Scientist: How does a small helical binder recognize a surface that mixes exposed hydrophobic side chains with acidic ones, whose charges are costly to pull out of water? The target is an acyl carrier protein from Chloroflexota.

Its sequence is: MSAVEDTVKDIVVKIVHCEREILKPEATFQDMKADSLDMVQVLVALEDEFGIEIPDEDAQKFKNFGDFVSYVEARVAEKKGNA

The 94-residue minibinder starts as: SEVDALIALWREFVRAYNEHDPAAIDLAIALYLNIRRFAQRRGMTGADRRALDTINELLKQVKAARRAGDEEEIRRLLAEIITTAGQYLERVHN

Modelled complex:
Amino acid sequence: MSAVEDTVKDIVVKIVHCEREILKPEATFQDMKADSLDMVQVLVALEDEFGIEIPDEDAQKFKNFGDFVSYVEARVAEKKGNA
Amino acid sequence: SEVDALIALWREFVRAYNEHDPAAIDLAIALYLNIRRFAQRRGMTGADRRALDTINELLKQVKAARRAGDEEEIRRLLAEIITTAGQYLERVHN
């Protein structure tokens, strides 16, 4: 489990109030019982935490938690590579 | 223009609020995200950040009020978001 994935799980648990154990790669946002307010807060928290931007059109493509983590890991890697 | 589109969205939010339309919260969220993207695209200023942080904090409180079933608090908070977003849009429009 990457440090990015660990941080993403911490933020999701804090905001959504879901069980950490359900945050498996295949978990859907419905499985998390996250509403639109939760999702906005998670997105904003991740942008602030990692110093990245997550365009709404990219966020709409995520099918599950695994896609979400993979996207954030790629954006964080791009930021480090550009530094 | 981008600002005209944001003002139109703000007006839709105000209308939903006044009509007690259940979409009001979703419109508040959409407005926040669109203002955030607008500010990010042009280079987020300190004033932009402060306005966005205020609206975000109000949205966090809406989330808590909805969990508590506190309808009066939800309406009070949505009215604060209307005012805060409206003042921001008036400032950037001019």

Colleague: We can compare each variant with the parent, the best design so far. All structures and binding effects here are computed, not measured, and may be mistaken.

Scientist: How does binding shift, if at all, with D26Y?

Colleague: It is predicted to fall sharply. D26, on binder helix 2, hydrogen-bonds to target S36, and a bulky ring probably fits poorly in that small polar site. The variant has no reliable pose, so the parent stays.

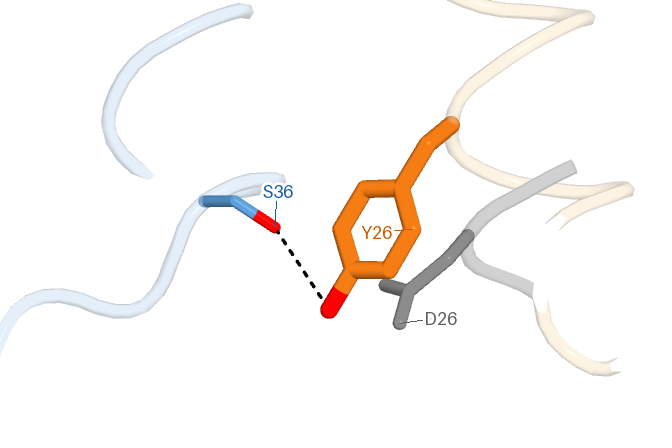
D26Y beside target S36, with the old side chain gray, the new one orange and target residues blue. Dashes in these pictures mark polar contacts in a single prediction; some don't hold up in repeat predictions, and the text doesn't count them.

Scientist: If the binder carried L59M+K60L, would it bind more strongly?

Colleague: No, it is expected to weaken. On helix 3, M59 rests against target L37, which L59 only grazes, and L60 keeps the lysine's packing against target Q41. Binder R67 loses its hydrogen bond to target H17, but neither edit can be blamed alone.

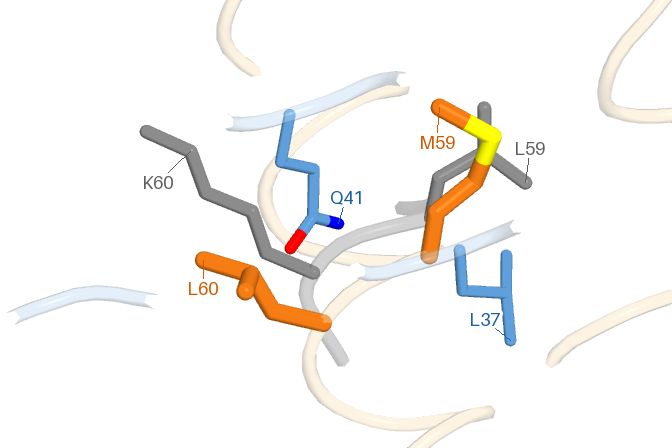
L59M+K60L with target L37 and Q41.

Scientist: True or false: R36T makes a weaker binder.

Colleague: True, far weaker in the prediction, with no dependable pose. From helix 2, R36 lies against target V44 and forms salt bridges with E47 and D48. Threonine may be too short to cover that patch, and its branching suits helices poorly.

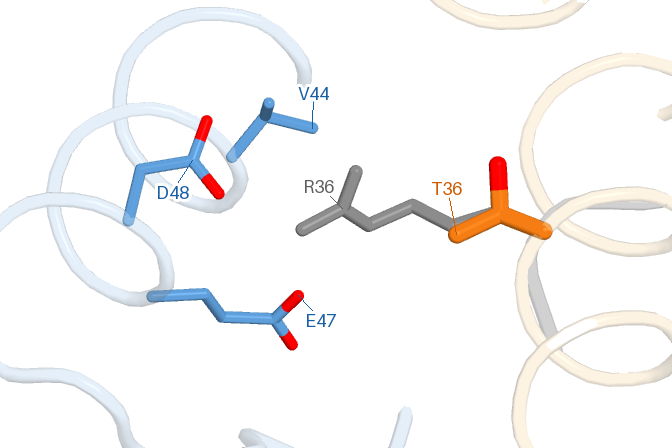
R36T laid onto the parent's pose, with target V44, E47 and D48.

Scientist: Which way does L59D move binding?

Colleague: Steeply downward, as modelled. Binder L59 sits at the edge of target L37 and Q41, while the variant cannot be placed with confidence. A carboxylate is probably unwelcome beside a leucine on an already acidic surface.

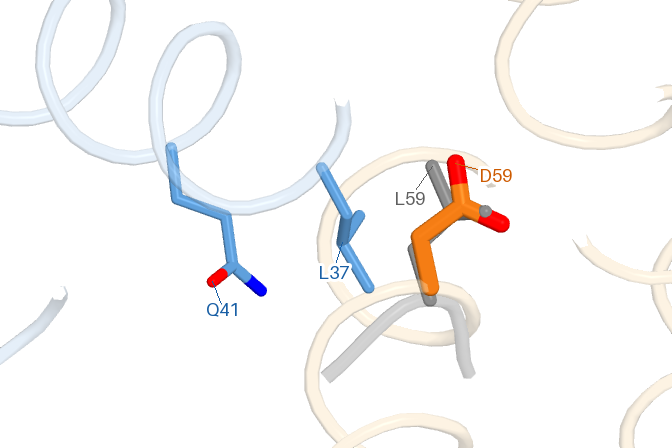
L59D near target L37 and Q41.

Scientist: Would R66F strengthen binding?

Colleague: No, predicted binding is much weaker, and the pose becomes uncertain. R66, on helix 3, pairs with target D35. Phenylalanine cannot, though the trouble may be a rigid ring beside an acidic loop more than the missing salt bridge.

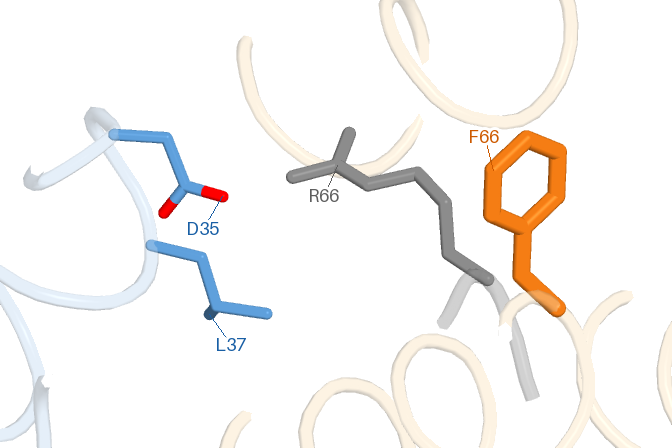
R66F with target D35 and L37.

Scientist: Is it true that R37A weakens binding?

Colleague: Yes, it is computed to weaken. R37, on helix 2, forms salt bridges with target E47 and D56 and hydrogen-bonds to the backbone of I54. Alanine has neither the reach nor the charge, which may explain why no clear pose emerges.

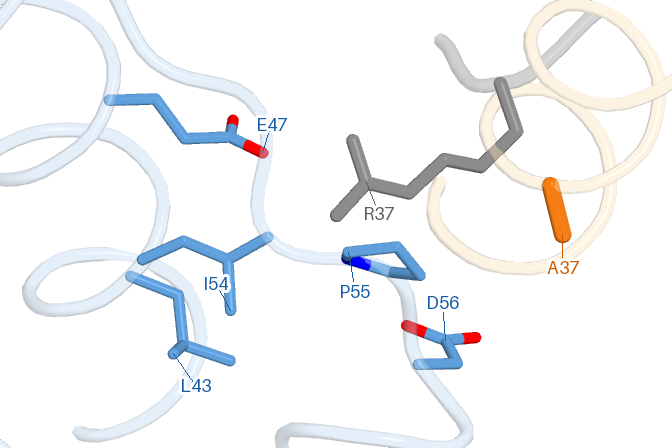
R37A with target L43, E47, I54, P55 and D56.

Scientist: Does binding shift with L33M?

Colleague: Hardly at all in the prediction, so the parent stays. Either side chain packs from helix 2 against target V40, suggesting some tolerance for similar hydrophobic shapes. Binder I25 loses contact with target L37 without evident net cost.

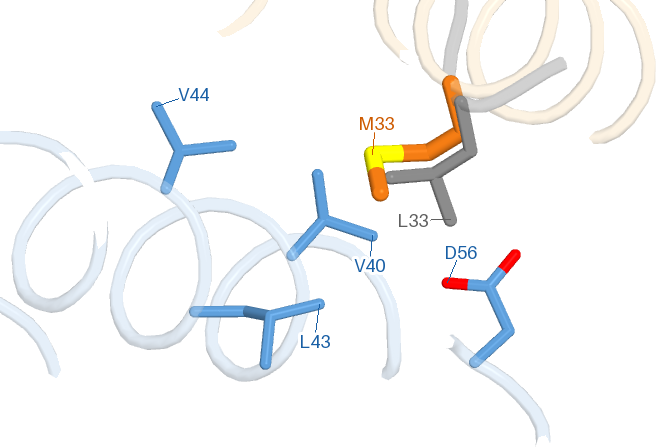
L33M with target V40, L43, V44 and D56.

Scientist: Would K63R+R66Y bind more tightly?

Colleague: No, it is expected to bind far less well, without a trustworthy pose. On helix 3, K63 lies against target L37, pairs with D38 and hydrogen-bonds to the I15 backbone, while binder R66 pairs with target D35. Arginine's broader tip may not fit, or a ring at 66 may again be the problem.

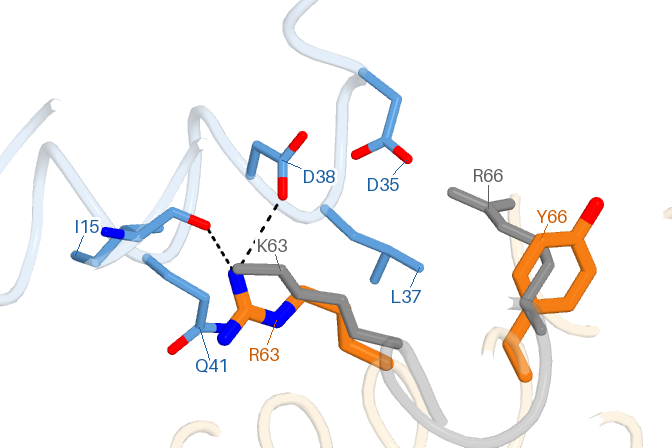
K63R+R66Y with target I15, D35, L37, D38 and Q41.

Scientist: True or false: R37Y weakens the binder.

Colleague: True, as predicted. Tyrosine makes no lasting contact in place of arginine's links to target E47, D56 and I54, and binder Q40 loses its hydrogen bond to E47. Size alone apparently cannot replace the positive charge.

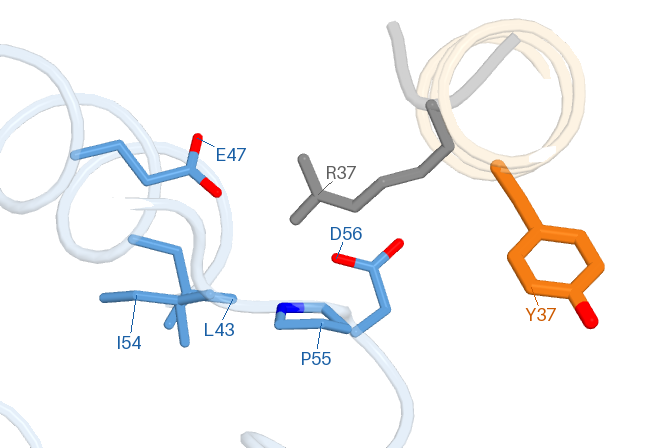
R37Y with target L43, E47, I54, P55 and D56.

Scientist: How does binding respond to R36F+R66K?

Colleague: It shifts upward in the prediction, and this becomes the parent. F36 gives up the salt bridges but lies across target V44, E47 and D48, plausibly covering their nonpolar carbons. K66 has no steady partner, so the arginine's bridge to target D35 is dispensable in this combination.

Binder R37 now packs against target E53, R41 forms a salt bridge with it, and Q40 moves its hydrogen bond to the backbone of target E47. Binder I25 and I29 lose contact with target L37 and S36, respectively. This round cannot divide the credit between the edits.

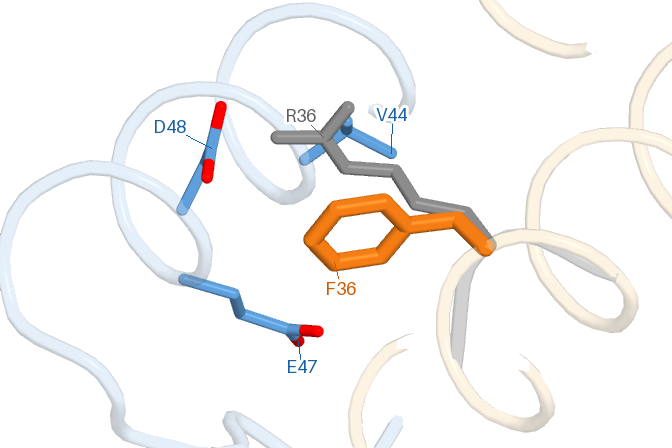
R36F, with the old binder laid onto the new pose, beside target V44, E47 and D48.

Scientist: If this parent carried R49K, would binding get stronger?

Colleague: No, modelled binding drops greatly. R49, on helix 3, forms a salt bridge with target D48, whereas lysine holds no steady contact. Binder Q40 also loses its bond to the target's E47 backbone. Arginine's reach and forked tip seem to matter beyond its charge.

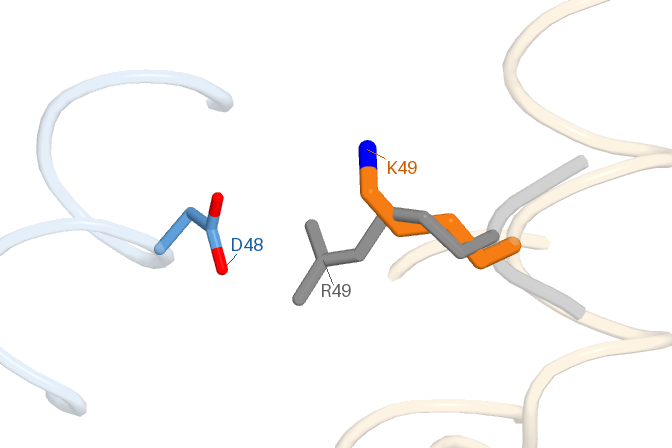
R49K beside target D48.

Scientist: True or false: R37F+R41H lowers affinity.

Colleague: True, by a wide predicted margin, leaving no convincing pose. These helix 2 arginines face target acids, R37 pairing with E47 and D56, and R41 with E53. Largely uncharged rings probably match that patch poorly, though their separate effects are unknown.

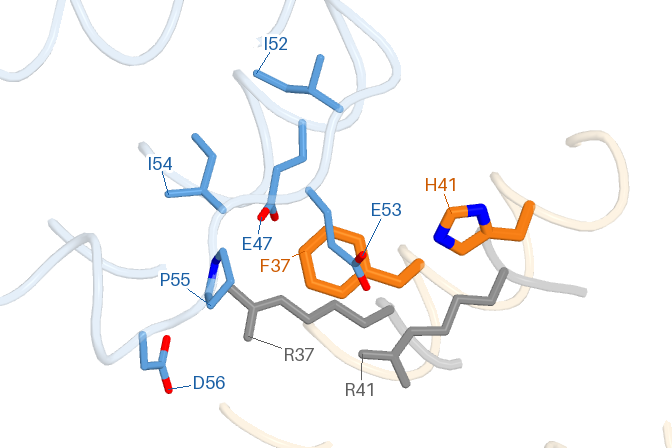
R37F+R41H with target E47, I52, E53, I54, P55 and D56.

Scientist: What does L33A+L59F do to binding?

Colleague: It lowers predicted binding sharply, and the pose is unresolved. Binder L33 covers target V40, and in this parent binder L59 rests on target L37. Alanine may leave a gap, phenylalanine may crowd its site, or both.

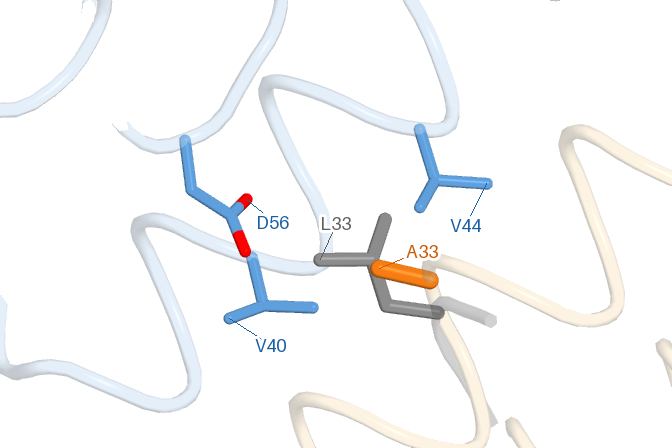
L33A with target V40, V44 and D56.

Scientist: Would R49V improve binding?

Colleague: No, it is computed to be far weaker, with no settled pose. Valine is short and neutral, so it cannot replace the bridge to target D48. Together with R49K, this suggests a specific need for arginine.

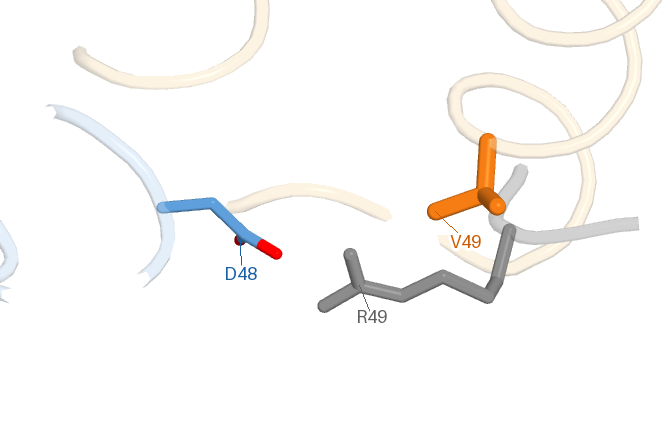
R49V beside target D48.

Scientist: Is it true that Y32M makes a weaker binder?

Colleague: Yes, a much weaker one is predicted, and its placement is unreliable. On helix 2, Y32 covers target V40 and V44. A flexible methionine probably cannot reproduce the ring's broad packing surface.

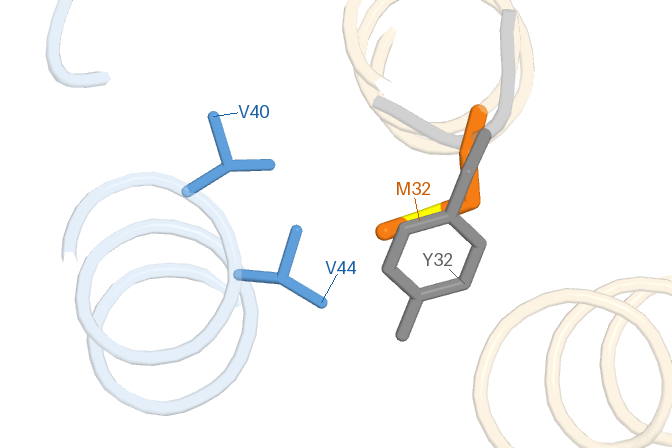
Y32M with target V40 and V44.

Scientist: How does binding shift with K60T?

Colleague: Upward, as modelled, and the edit joins the parent. K60 only skims target L37 and Q41 at this stage, while T60 hydrogen-bonds to Q41, as binder K63 now does too. A short polar side chain seems to suit that amide. The gain comes although binder Y32 and L33 lose contact with target V40, and K63 loses a bridge to target D35.

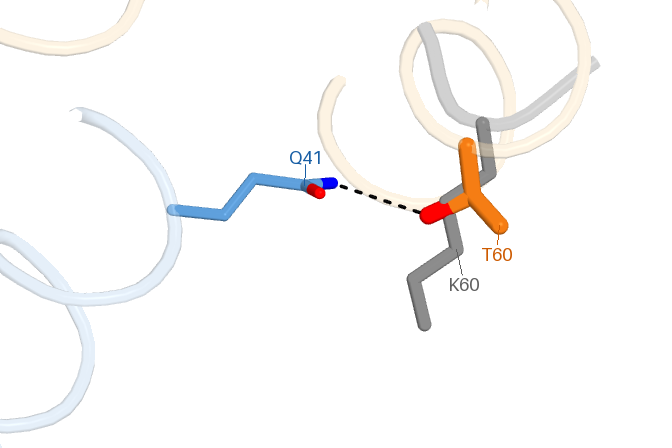
K60T beside target Q41.

Scientist: Would I29G make binding stronger?

Colleague: Yes, it is expected to, and this becomes the parent. I29, on helix 2, packs against target L37 and V40, which glycine scarcely reaches. However, binder D26 regains its hydrogen bond to target S36, and binder L33 now meets target V44. Removing bulk may let the helix seat better, despite glycine's usual cost to helix stability.

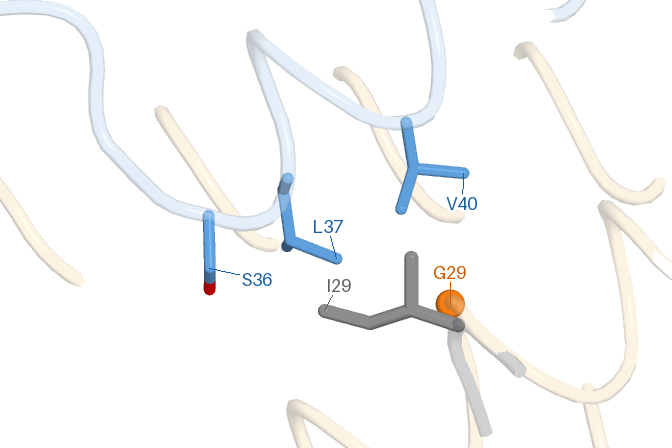
I29G with target S36, L37 and V40.

Scientist: True or false: E80D weakens binding.

Colleague: False; predicted binding barely shifts, and the parent stays. Position 80 lies on helix 4, where neither acid has a steady contact with the target.

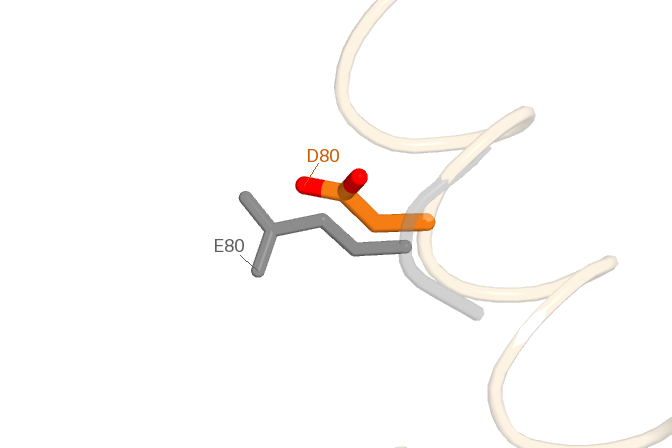
E80D, with no target residue close enough to draw.

Scientist: Which design comes out best overall?

Colleague: The one carrying I29G+R36F+K60T+R66K, which is predicted to bind far better than the start and has a confidently modelled interface.

Its sequence is: SEVDALIALWREFVRAYNEHDPAAIDLAGALYLNIFRFAQRRGMTGADRRALDTINELLTQVKAAKRAGDEEEIRRLLAEIITTAGQYLERVHN

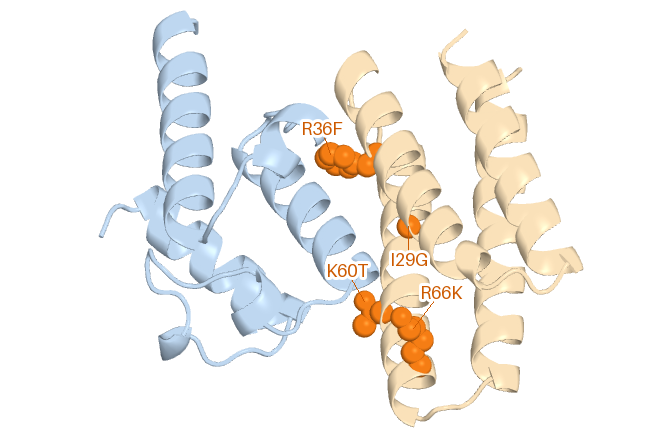
The whole final complex, with the target pale blue, the binder pale orange and side chains that differ from the start as orange spheres.

Scientist: So what does this target want from a binder?

Colleague: The predictions favor a hydrophobic center bordered by well-placed polar groups. Binder Y32, L33 and F36 cover the patch around target V44, while binder I25, L59 and V62 surround target L37. Arginines at 37, 41 and 49 meet target E47, E53 and D48, respectively, and binder K63 meets target D38. Binder D26 hydrogen-bonds to target S36, and binder N56 and T60 to target Q41. Glycine is preferred to isoleucine at 29. Some of these, including I25, N56 and V62, are supported only by their modelled contacts.

The predictions argue against tyrosine at 26, methionine at 32, threonine at 36, an acid at 59 and aromatic rings at 66. They also favor keeping the arginines at 37 and 49, and at 49 even lysine is a poor substitute.